Mutating a nanobody against a Kre9/Knh1-like domain

The target is the yeast cell wall synthesis Kre9/Knh1-like N-terminal domain-containing protein from Polyporales.

Target sequence: MRSVAALLTFAVSAFAYSVTEPSNPTVWTNGDSTEVVSWTKVVTDPANFTIVLVNQHVDPPTQQVLATLVDGSMGSVAVIAPRAVAGQRYQVNLVQDAQHLDSILAQSGEFTITN

Starting nanobody, numbered sequentially rather than by an antibody scheme: QVQLQESGGGLVQAGGSLRLSCAASGRTSSISFMGWFRQAPGKEREFVAAVLWSDGKPYNADSVKGRFTISRDNAKNTVSLQMNSLKPEDTAVYYCAATDERFVSLASMDYWGQGTQVTVSS

Computed backbone of the complex, before any changes:
């Protein structure tokens, strides 16, 4: 997980979102089934975020927005399974918004998407 | 176009139960998720519960887990919210909502009911 808080010298709380699902043993199935993204937060985290499915281990790397303007107080969100190439080492990123996909608030463990 | 109509709101004492219902009409075949949000006075509207329309799989906010149960009657195009062990902090206008998006959030809900008042007295 990358911590943006290490770049701040002002008395500002660090982002503390943590993705609890998906995680390493998780397998998502391509198709119209439902999958869940779950997280924890602290009161000083941003109120909302965007969820992005990523795979940095293929060439070119892939990114796909799964959900936008997600309310962090929900603790979890149900998404219909993405249309993705089956493979390993997928992760989800919680990012500030869809315009700043590199502004990562939290990243899941690696997981698998199957057909 | 999808129209949503809530029913079942009212006044109930703390510890009591209430069952809300929401009927969907119009072009309901496109619905992917249907569920409930609530808004207390002076607060933002918040997620309560939803079902995946295709199979009725439920999702609940942490604040209501174990107390509220959402269910779907696919033949009648309805969802119901059984609310048990009600507390004064559950007092709010409850809104039925539906979406054809692939996820549930306040921003993704395309169709909203008019709301039904639930008041929990101590």
């Amino acid at each position: 997980m990358r911590s943006v808080a290490a770049l701040l010298t002002f008395a500002v709380s660090a982002f503390a979102y943590s993705v609890t699902e998906p995680s390493n043993p998780t397998v998502w199935t391509n198709g119209d089934s439902t999958e869940v993204v779950s997280w924890t937060k602290v009161v000083t985290d941003p109120a909302n975020f965007t969820i992005v499915l990523v795979n940095q281990h293929v060439d070119p790397p892939t990114q796909q927005v799964l959900a936008t303007l997600v309310d962090g107080s929900m603790g979890s969100v149900a998404v219909i399974a993405p249309r993705a190439v089956a493979g390993q080492r997928y992760q989800v990123n919680l990012v500030q918004d869809a315009q700043h996909l590199d502004s990562i608030l939290a990243q899941s463990g690696e997981f698998t998407i199957t057909n | 176009q999808v129209q949503l109509q809530e029913s079942g709101g009212g006044l109930v004492q703390a510890g009591g139960s209430l069952r809300l219902s929401c009927a969907a009409s119009g072009r309901t075949s496109s619905i992917s998720f249907m569920g409930w949000f609530r808004q207390a006075p002076g607060k933002e509207r918040e997620f309560v519960a939803a079902v995946l329309w295709s199979d009725g799989k439920p999702y609940n906010a942490d604040s209501v887990k174990g107390r509220f149960t959402i269910s779907r009657d696919n033949a009648k195009n309805t969802v119901s919210l059984q609310m048990n062990s009600l507390k004064p902090e559950d007092t709010a206008v409850y809104y039925c909502a539906a979406t054809d998006e692939r996820f549930v959030s306040l921003a993704s809900m395309d169709y909203w009911g008019q709301g039904t008042q639930v008041t929990v007295s101590s």

All structures and binding effects here come from a computer model, not from measurement.

The first candidate, F33P/R102K, is predicted to impair binding relative to the starting design, our reference until something improves on it. In the reference, binder Phe33 in CDR1 rests against target Ala78 and Ile80. Binder Arg102 in CDR3 packs against Ile80, pairs with its backbone and hydrogen-bonds to the backbone of target Ala81. The mutant cannot be placed reliably. Losing the aromatic ring may matter, but the two mutations cannot be judged separately.

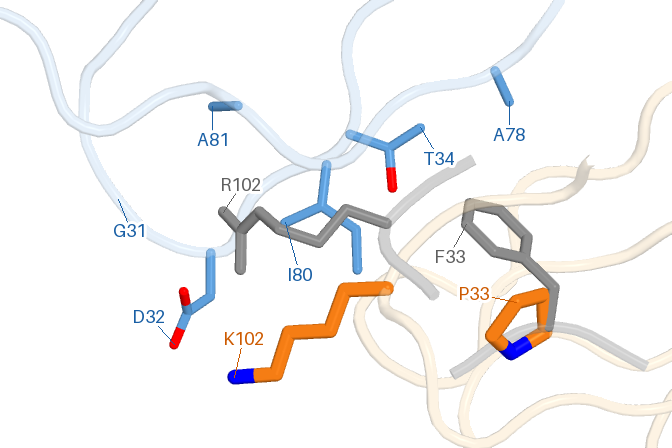
R102K and F33P overlaid on the reference pose, with old side chains gray, new ones orange and target residues, including Ala78, Ile80 and Ala81, blue. Only one of the repeated predictions is pictured each time, with dashes for its possible hydrogen bonds; the text goes by what most predictions agree on, which may be fewer bonds.

L52D/R102F is also predicted to be harmful. Binder Leu52 in CDR2 joins Arg102 in covering target Ile80, and the model finds no convincing arrangement for their replacements. An aspartate beside a hydrophobic side chain is plausibly costly, although Phe102 could contribute.

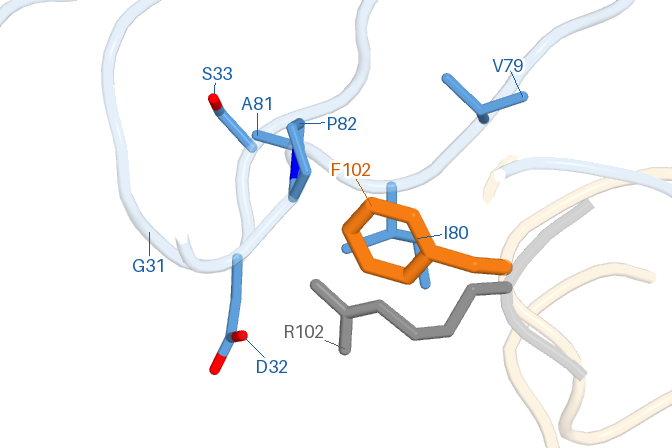
R102F overlaid on the reference pose near target Val79, Ile80 and Ala81.

F33H/Y59R is expected to reduce affinity. Binder Tyr59 in CDR2 lies across target Thr34, Val36 and Ala78, next to the patch under binder Phe33. Both mutations put more polar groups over this largely nonpolar strand surface, which may be why no dependable pose emerges.

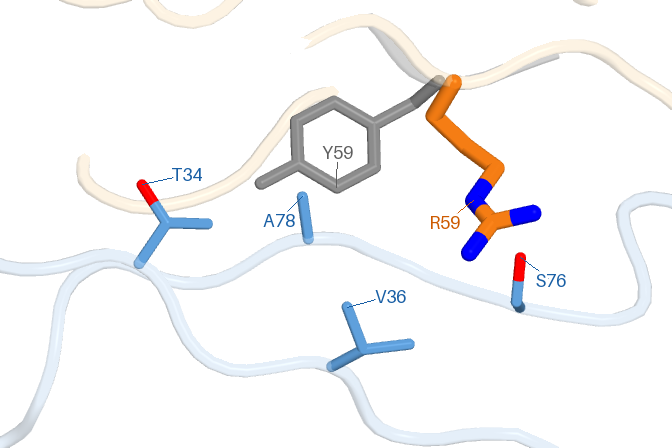
Y59R overlaid on the reference pose near target Thr34, Val36, Ser76 and Ala78.

V104A is predicted to improve binding and becomes the reference. This CDR3 residue makes a main-chain hydrogen bond with the backbone of target Ala78 both before and after, so the contacts do not explain the gain. Perhaps a smaller side chain fits more easily where the backbones meet.

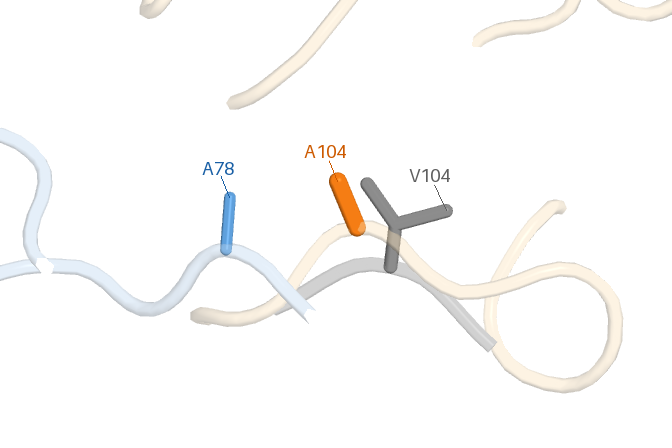
V104A beside target Ala78.

At the same position, A104Q is predicted to diminish binding sharply. Alanine supports the backbone bond to target Ala78, whereas glutamine leaves the complex uncertain. With alanine ahead of both valine and glutamine, limited room is a reasonable inference.

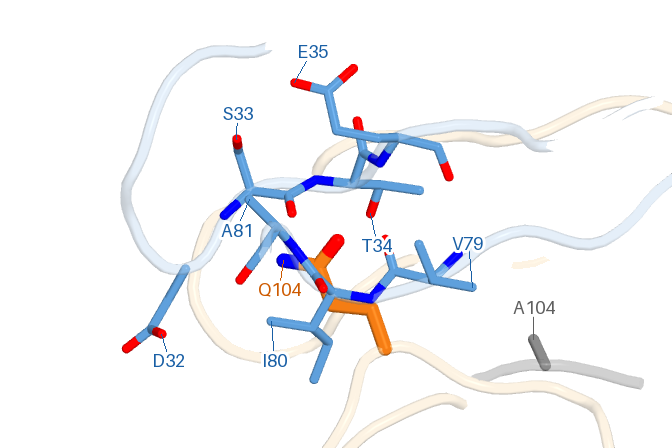
A104Q overlaid on the reference pose, with target Thr34, Val79 and Ile80.

F33Y is predicted to be very harmful. It adds only a hydroxyl to the binder ring that covers target Ala78 and Ile80, yet the model can no longer settle the binder in place. The site may offer neither space nor a hydrogen-bond partner for that group.

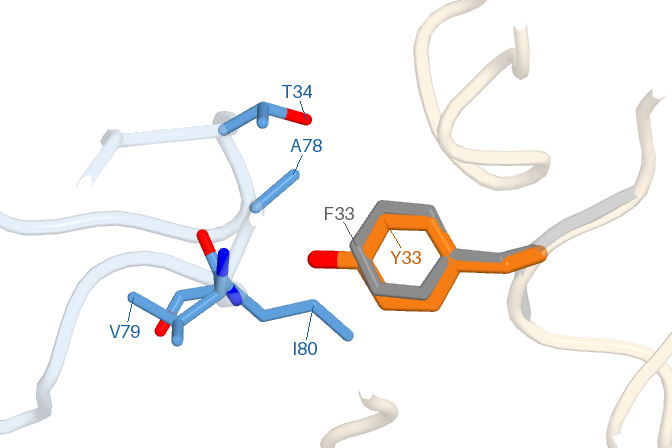
F33Y overlaid on the reference pose near target Thr34, Ala78, Val79 and Ile80.

The CDR3 pair F103Y/L106F is expected to reduce affinity greatly. Binder Phe103 sits against target Ala67, Thr68 and Val79, while binder Leu106 has no persistent target contact. Without a trustworthy mutant structure, we cannot tell whether the hydroxyl, the bulkier residue 106 or their combination is responsible.

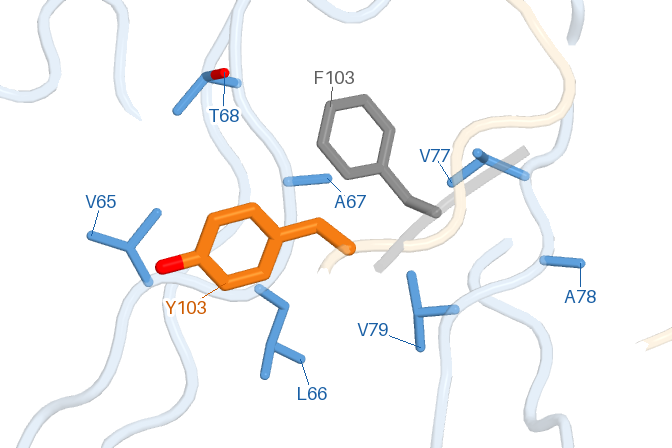
F103Y overlaid on the reference pose near target Ala67, Thr68 and Val79.

Y59G is predicted to be harmless but brings no clear gain, so the reference keeps Tyr59. The tyrosine covers target Val36 and Ala78, whereas glycine only grazes Thr34 and Val36. Binder Arg102 also loses its bond to target Ala81. New framework contacts may compensate: binder Glu44 meets target Ser73, and binder Phe47 reaches target Val36 and Ser76.

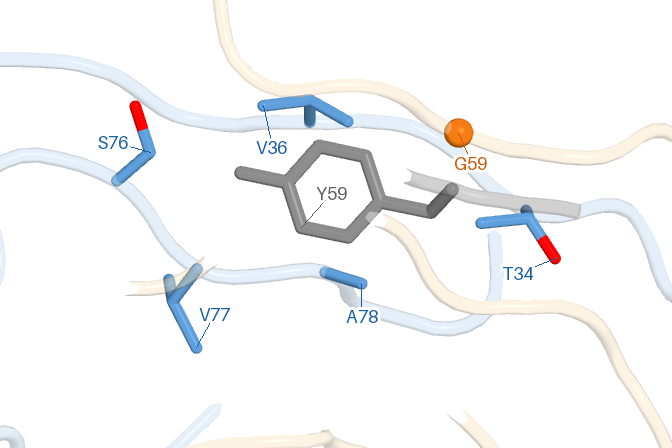
Y59G near target Thr34, Val36 and Ala78.

D55R/S105A is predicted to impair binding severely. Binder Asp55 in CDR2 has no stable target contact, and binder Ser105 in CDR3 only brushes target Met74 and Val77. The candidate reverses a charge and removes a hydroxyl, and its placement is uncertain. These sparse contacts do not account for so large a loss.

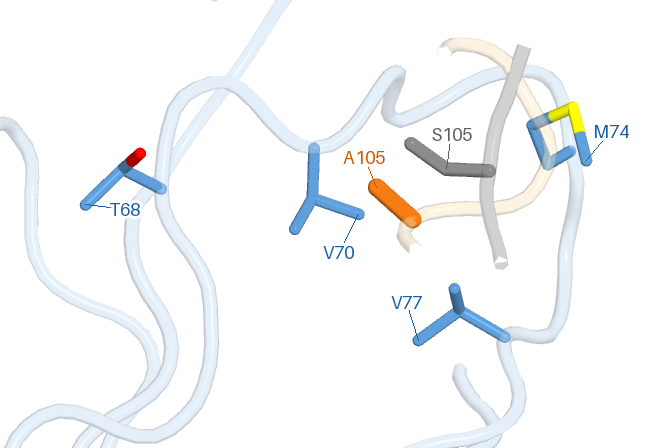
S105A near target Val70, Met74 and Val77.

R102W/A107S is expected to enhance affinity, and both mutations join Ala104 in the reference. Binder Trp102 keeps the packing and backbone pairing with target Ile80. It gives up the bond to target Ala81, but lies against target Leu66 and hydrogen-bonds to its backbone. Replacing arginine also removes a positive charge near target Arg83, which may relieve repulsion.

Further along CDR3, Ala107 simply touches target Leu69, whereas Ser107 bonds to that residue's backbone and uses its own backbone to bond to target Asp71. In CDR2, binder Asp55 and Lys57 gain hydrogen bonds to target Ser33 and Thr34, respectively. Either mutation, or both, could drive the improvement.

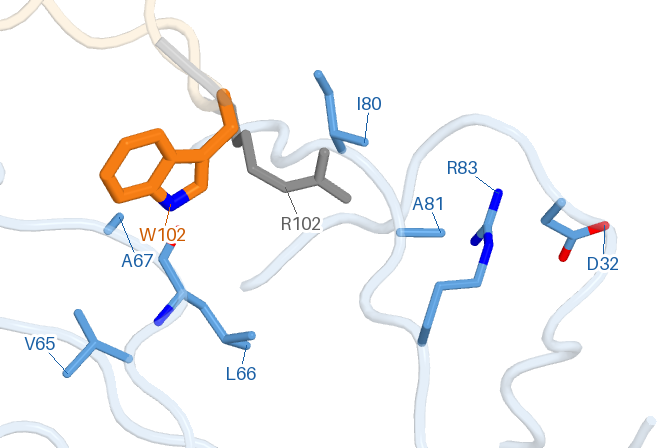
R102W near target Leu66, Ile80, Ala81 and Arg83.

F33Y/S107V is predicted to diminish binding greatly. In the reference, binder Phe33 contacts target Thr34, Ala78, Val79 and Ile80, and binder Ser107 bonds to target Leu69 and Asp71. The mutant has no well-defined pose. Valine lacks serine's hydroxyl, but F33Y was already damaging alone and may suffice to explain the result.

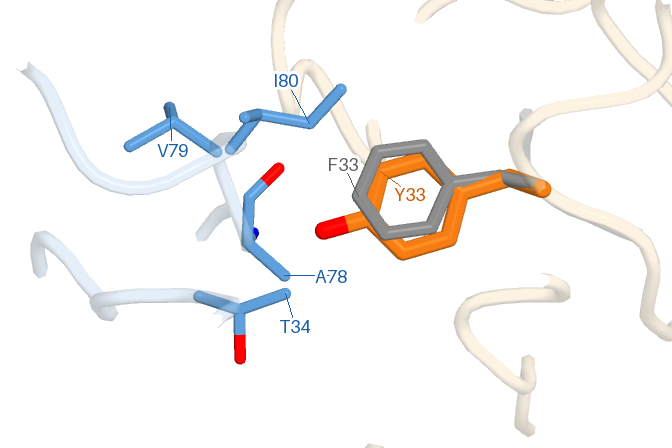
F33Y overlaid on the reference pose beside target Thr34, Ala78, Val79 and Ile80.

Y59W/F103Y is predicted to boost binding substantially, and the pair is carried into the reference. Binder Trp59 covers target Val36 and Ala78 as tyrosine did, without the hydrogen bond to target Ser76. Binder Tyr103 retains packing with target Ala67 and Val79, extends it to Leu69 and Val70, and hydrogen-bonds to Thr68 and the Leu69 backbone. A ring with a polar tip seems well matched to this junction of strand and loop.

Nearby, binder Ser105 gains bonds to the backbone and side chain of target Asp71, and binder Ser107 adds a bond to that aspartate. Ser107 loses its bond to target Leu69, and binder Leu52 leaves target Ile80. Since F103Y fared badly alongside L106F in an earlier reference, its surroundings appear to matter, and neither mutation can take sole credit here.

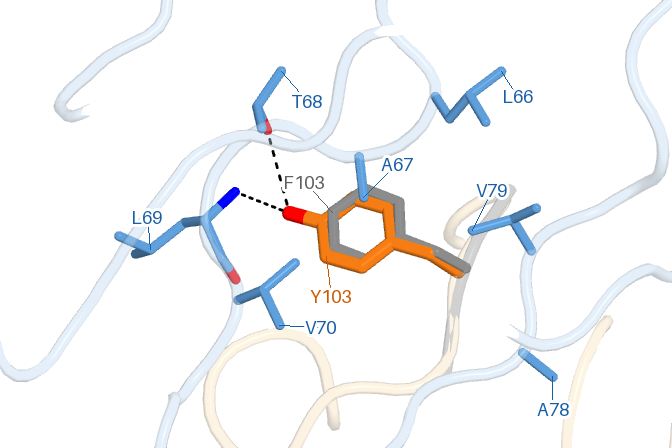
F103Y among target Ala67, Thr68, Leu69, Val70 and Val79.

S105D is predicted to be strongly harmful. It replaces the binder serine bonded to target Asp71, and no reliable complex results. Serine can donate a hydrogen bond to a carboxylate, whereas another aspartate would probably repel it.

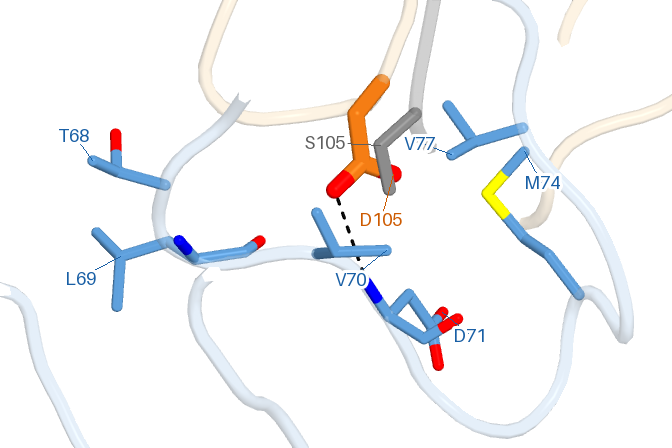
S105D near target Val70, Asp71 and Met74.

A large drop in affinity is expected for K57R/L106K. Binder Lys57 bonds to the backbone of target Thr34, while binder Leu106 now leans on target Asp71 and bonds to it through the main chain. A lysine near an aspartate might look attractive, but the model cannot position this candidate with confidence, and the cause remains unresolved.

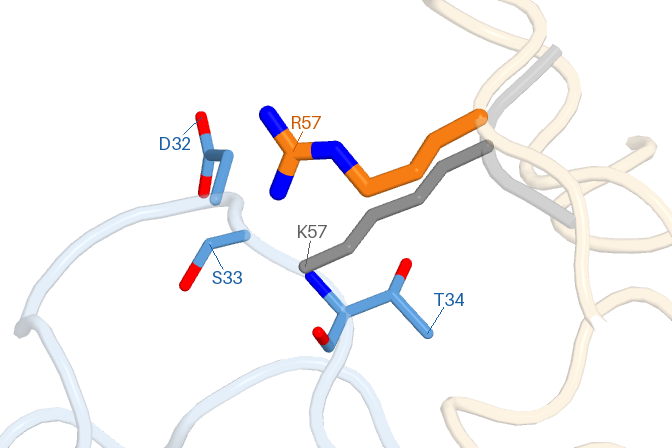
K57R near target Asp32, Ser33 and Thr34.

L52W/K57R is likewise predicted to impair binding severely. Binder Leu52 fits against target Ser33 and Thr34, beside the backbone bond made by binder Lys57. Larger side chains could crowd this corner, though there is no dependable pose to confirm it. K57R is shared with the previous candidate, which makes it suspect without isolating it.

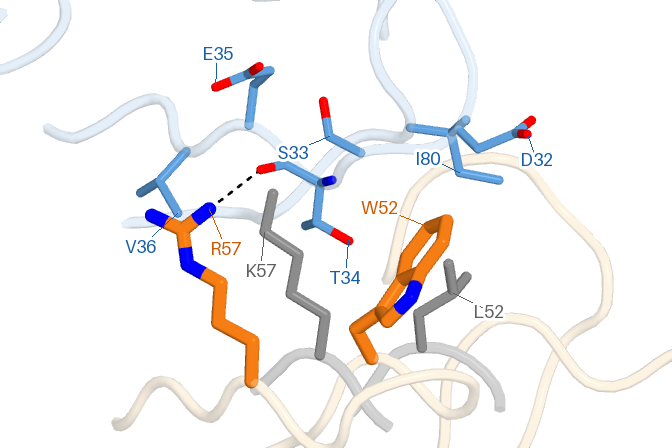
L52W and K57R near target Ser33, Thr34 and Ile80.

D55E/S107T is expected to reduce affinity markedly. Binder Glu55 preserves the hydrogen bond to target Ser33. Binder Thr107 still touches target Leu69, but bonds to the backbones of Thr68 and Leu69 instead of to Asp71. Binder Ser105 also lets go of Asp71, and binder Tyr103 loses its bond to Leu69. This suggests that threonine's extra methyl disturbs the CDR3 network, although Glu55 cannot be cleared.

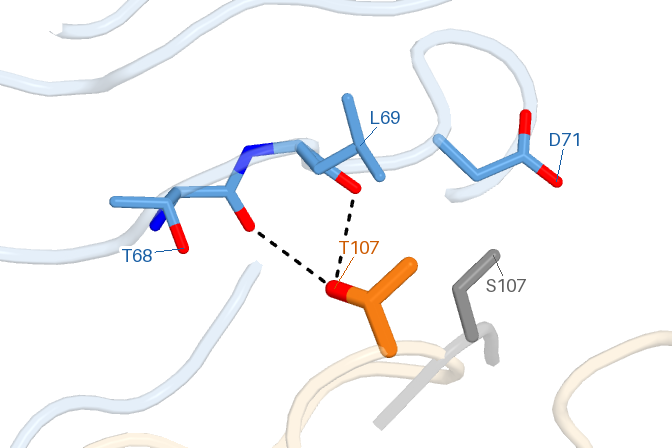
S107T beside target Thr68, Leu69 and Asp71.

W102I is predicted to be very harmful. Isoleucine keeps the packing and backbone pairing with target Ile80, but has no counterpart to the indole NH, and the bond to the target Leu66 backbone disappears. Binder Tyr103 again loses its bond to target Leu69, and binder Ser105 its bonds to target Asp71. New contacts from Ser105 to target Met74 and from binder Ser107 to the Leu69 backbone apparently do not compensate. Hydrophobicity alone seems insufficient at position 102.

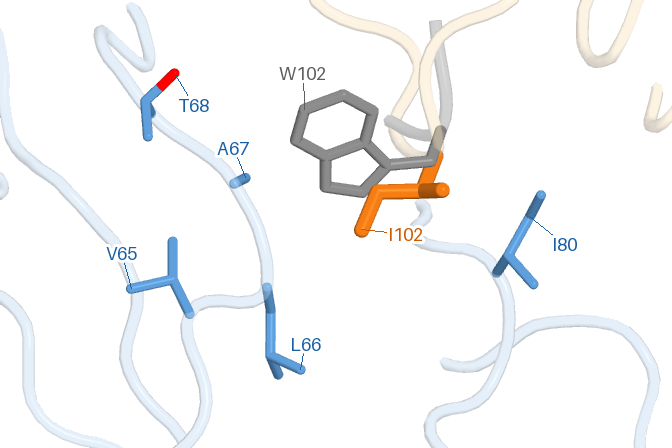
W102I near target Leu66, Ala67 and Ile80.

S105D/L106I is predicted to diminish binding steeply. Binder Asp105 nestles against target Val70, Asp71 and Met74 and keeps a bond to the Asp71 backbone, but not to its side chain. Binder Ile106 touches Asp71 and Met74, yet both it and binder Ser107 lose their main-chain bonds to Asp71. Binder Tyr103 shifts its backbone partner from target Leu69 to Thr68. Extra packing seems a poor exchange for the original hydrogen bonds, consistent with the result for S105D alone.

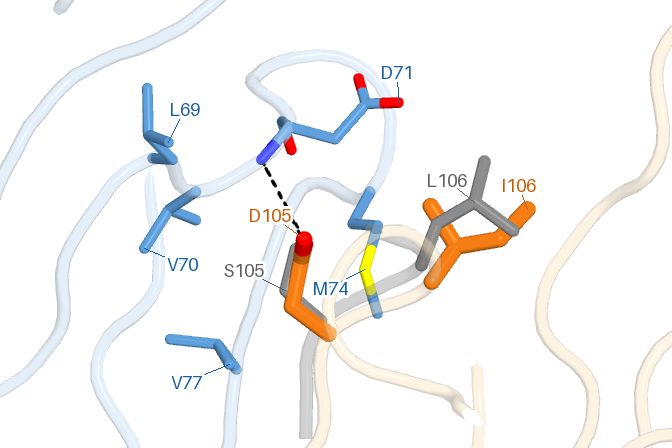
S105D and L106I near target Val70, Asp71 and Met74.

K57D is expected to reduce affinity greatly. Binder Lys57 hydrogen-bonds to the backbone of target Thr34, and with aspartate the binder's placement becomes uncertain. The shorter, negative side chain probably cannot replace lysine as a long-reaching donor.

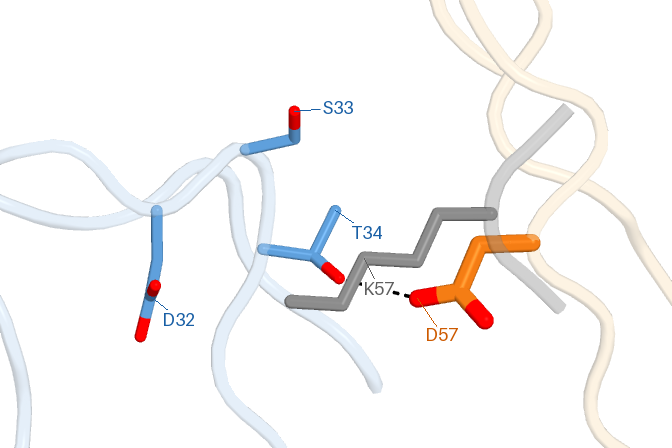
K57D near target Asp32, Ser33 and Thr34.

The best design overall is therefore Y59W/R102W/F103Y/V104A/A107S. It is predicted to bind far better than the starting nanobody, with moderate confidence in the modelled interface.

Final sequence: QVQLQESGGGLVQAGGSLRLSCAASGRTSSISFMGWFRQAPGKEREFVAAVLWSDGKPWNADSVKGRFTISRDNAKNTVSLQMNSLKPEDTAVYYCAATDEWYASLSSMDYWGQGTQVTVSS

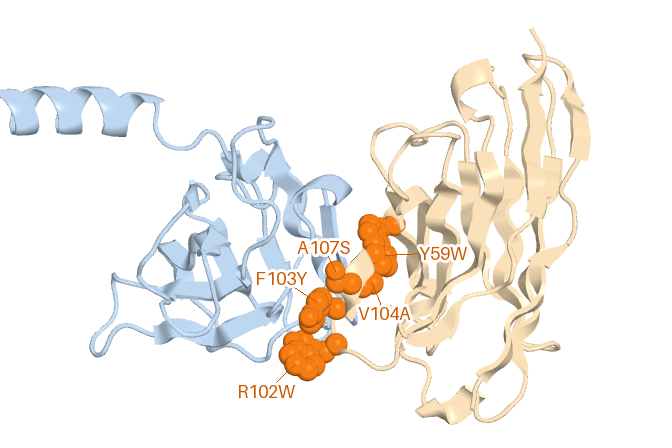
The whole final complex, with the target pale blue, the binder pale orange and the side chains that differ from the start as orange spheres.

The predictions favor a binder whose CDR3 pairs its backbone with the target strand at Ala78 and Ile80 while hydrogen-bonding to the target loop from Thr68 to Asp71. At binder position 102 they favor tryptophan, which both packs and bonds to the target Leu66 backbone, and at 104 a small alanine. Binder Tyr103 works in the final combination, alongside Ser105, Leu106 and Ser107, which together hold target Asp71.

Outside CDR3, the favored binder keeps Phe33 over target Ala78 and Ile80, and Leu52, Asp55 and Lys57 against target Ser33 and Thr34. Framework Phe47 rests on target Met74. Binder Trp59 covers target Val36 and Ala78, although the neutral glycine result suggests that a ring there is not essential.

In the binder, the predictions argue most directly against tyrosine at 33, aspartate at 57 or 105, isoleucine at 102 and glutamine at 104. The evidence against branched residues at 107, arginine at 57 and replacements at 52, 55 or 106 is less direct, because it comes only from paired mutations. Across the site, the model favors nonpolar side chains over the target's hydrophobic strand surface and small, uncharged hydrogen-bond donors beside its Asp71.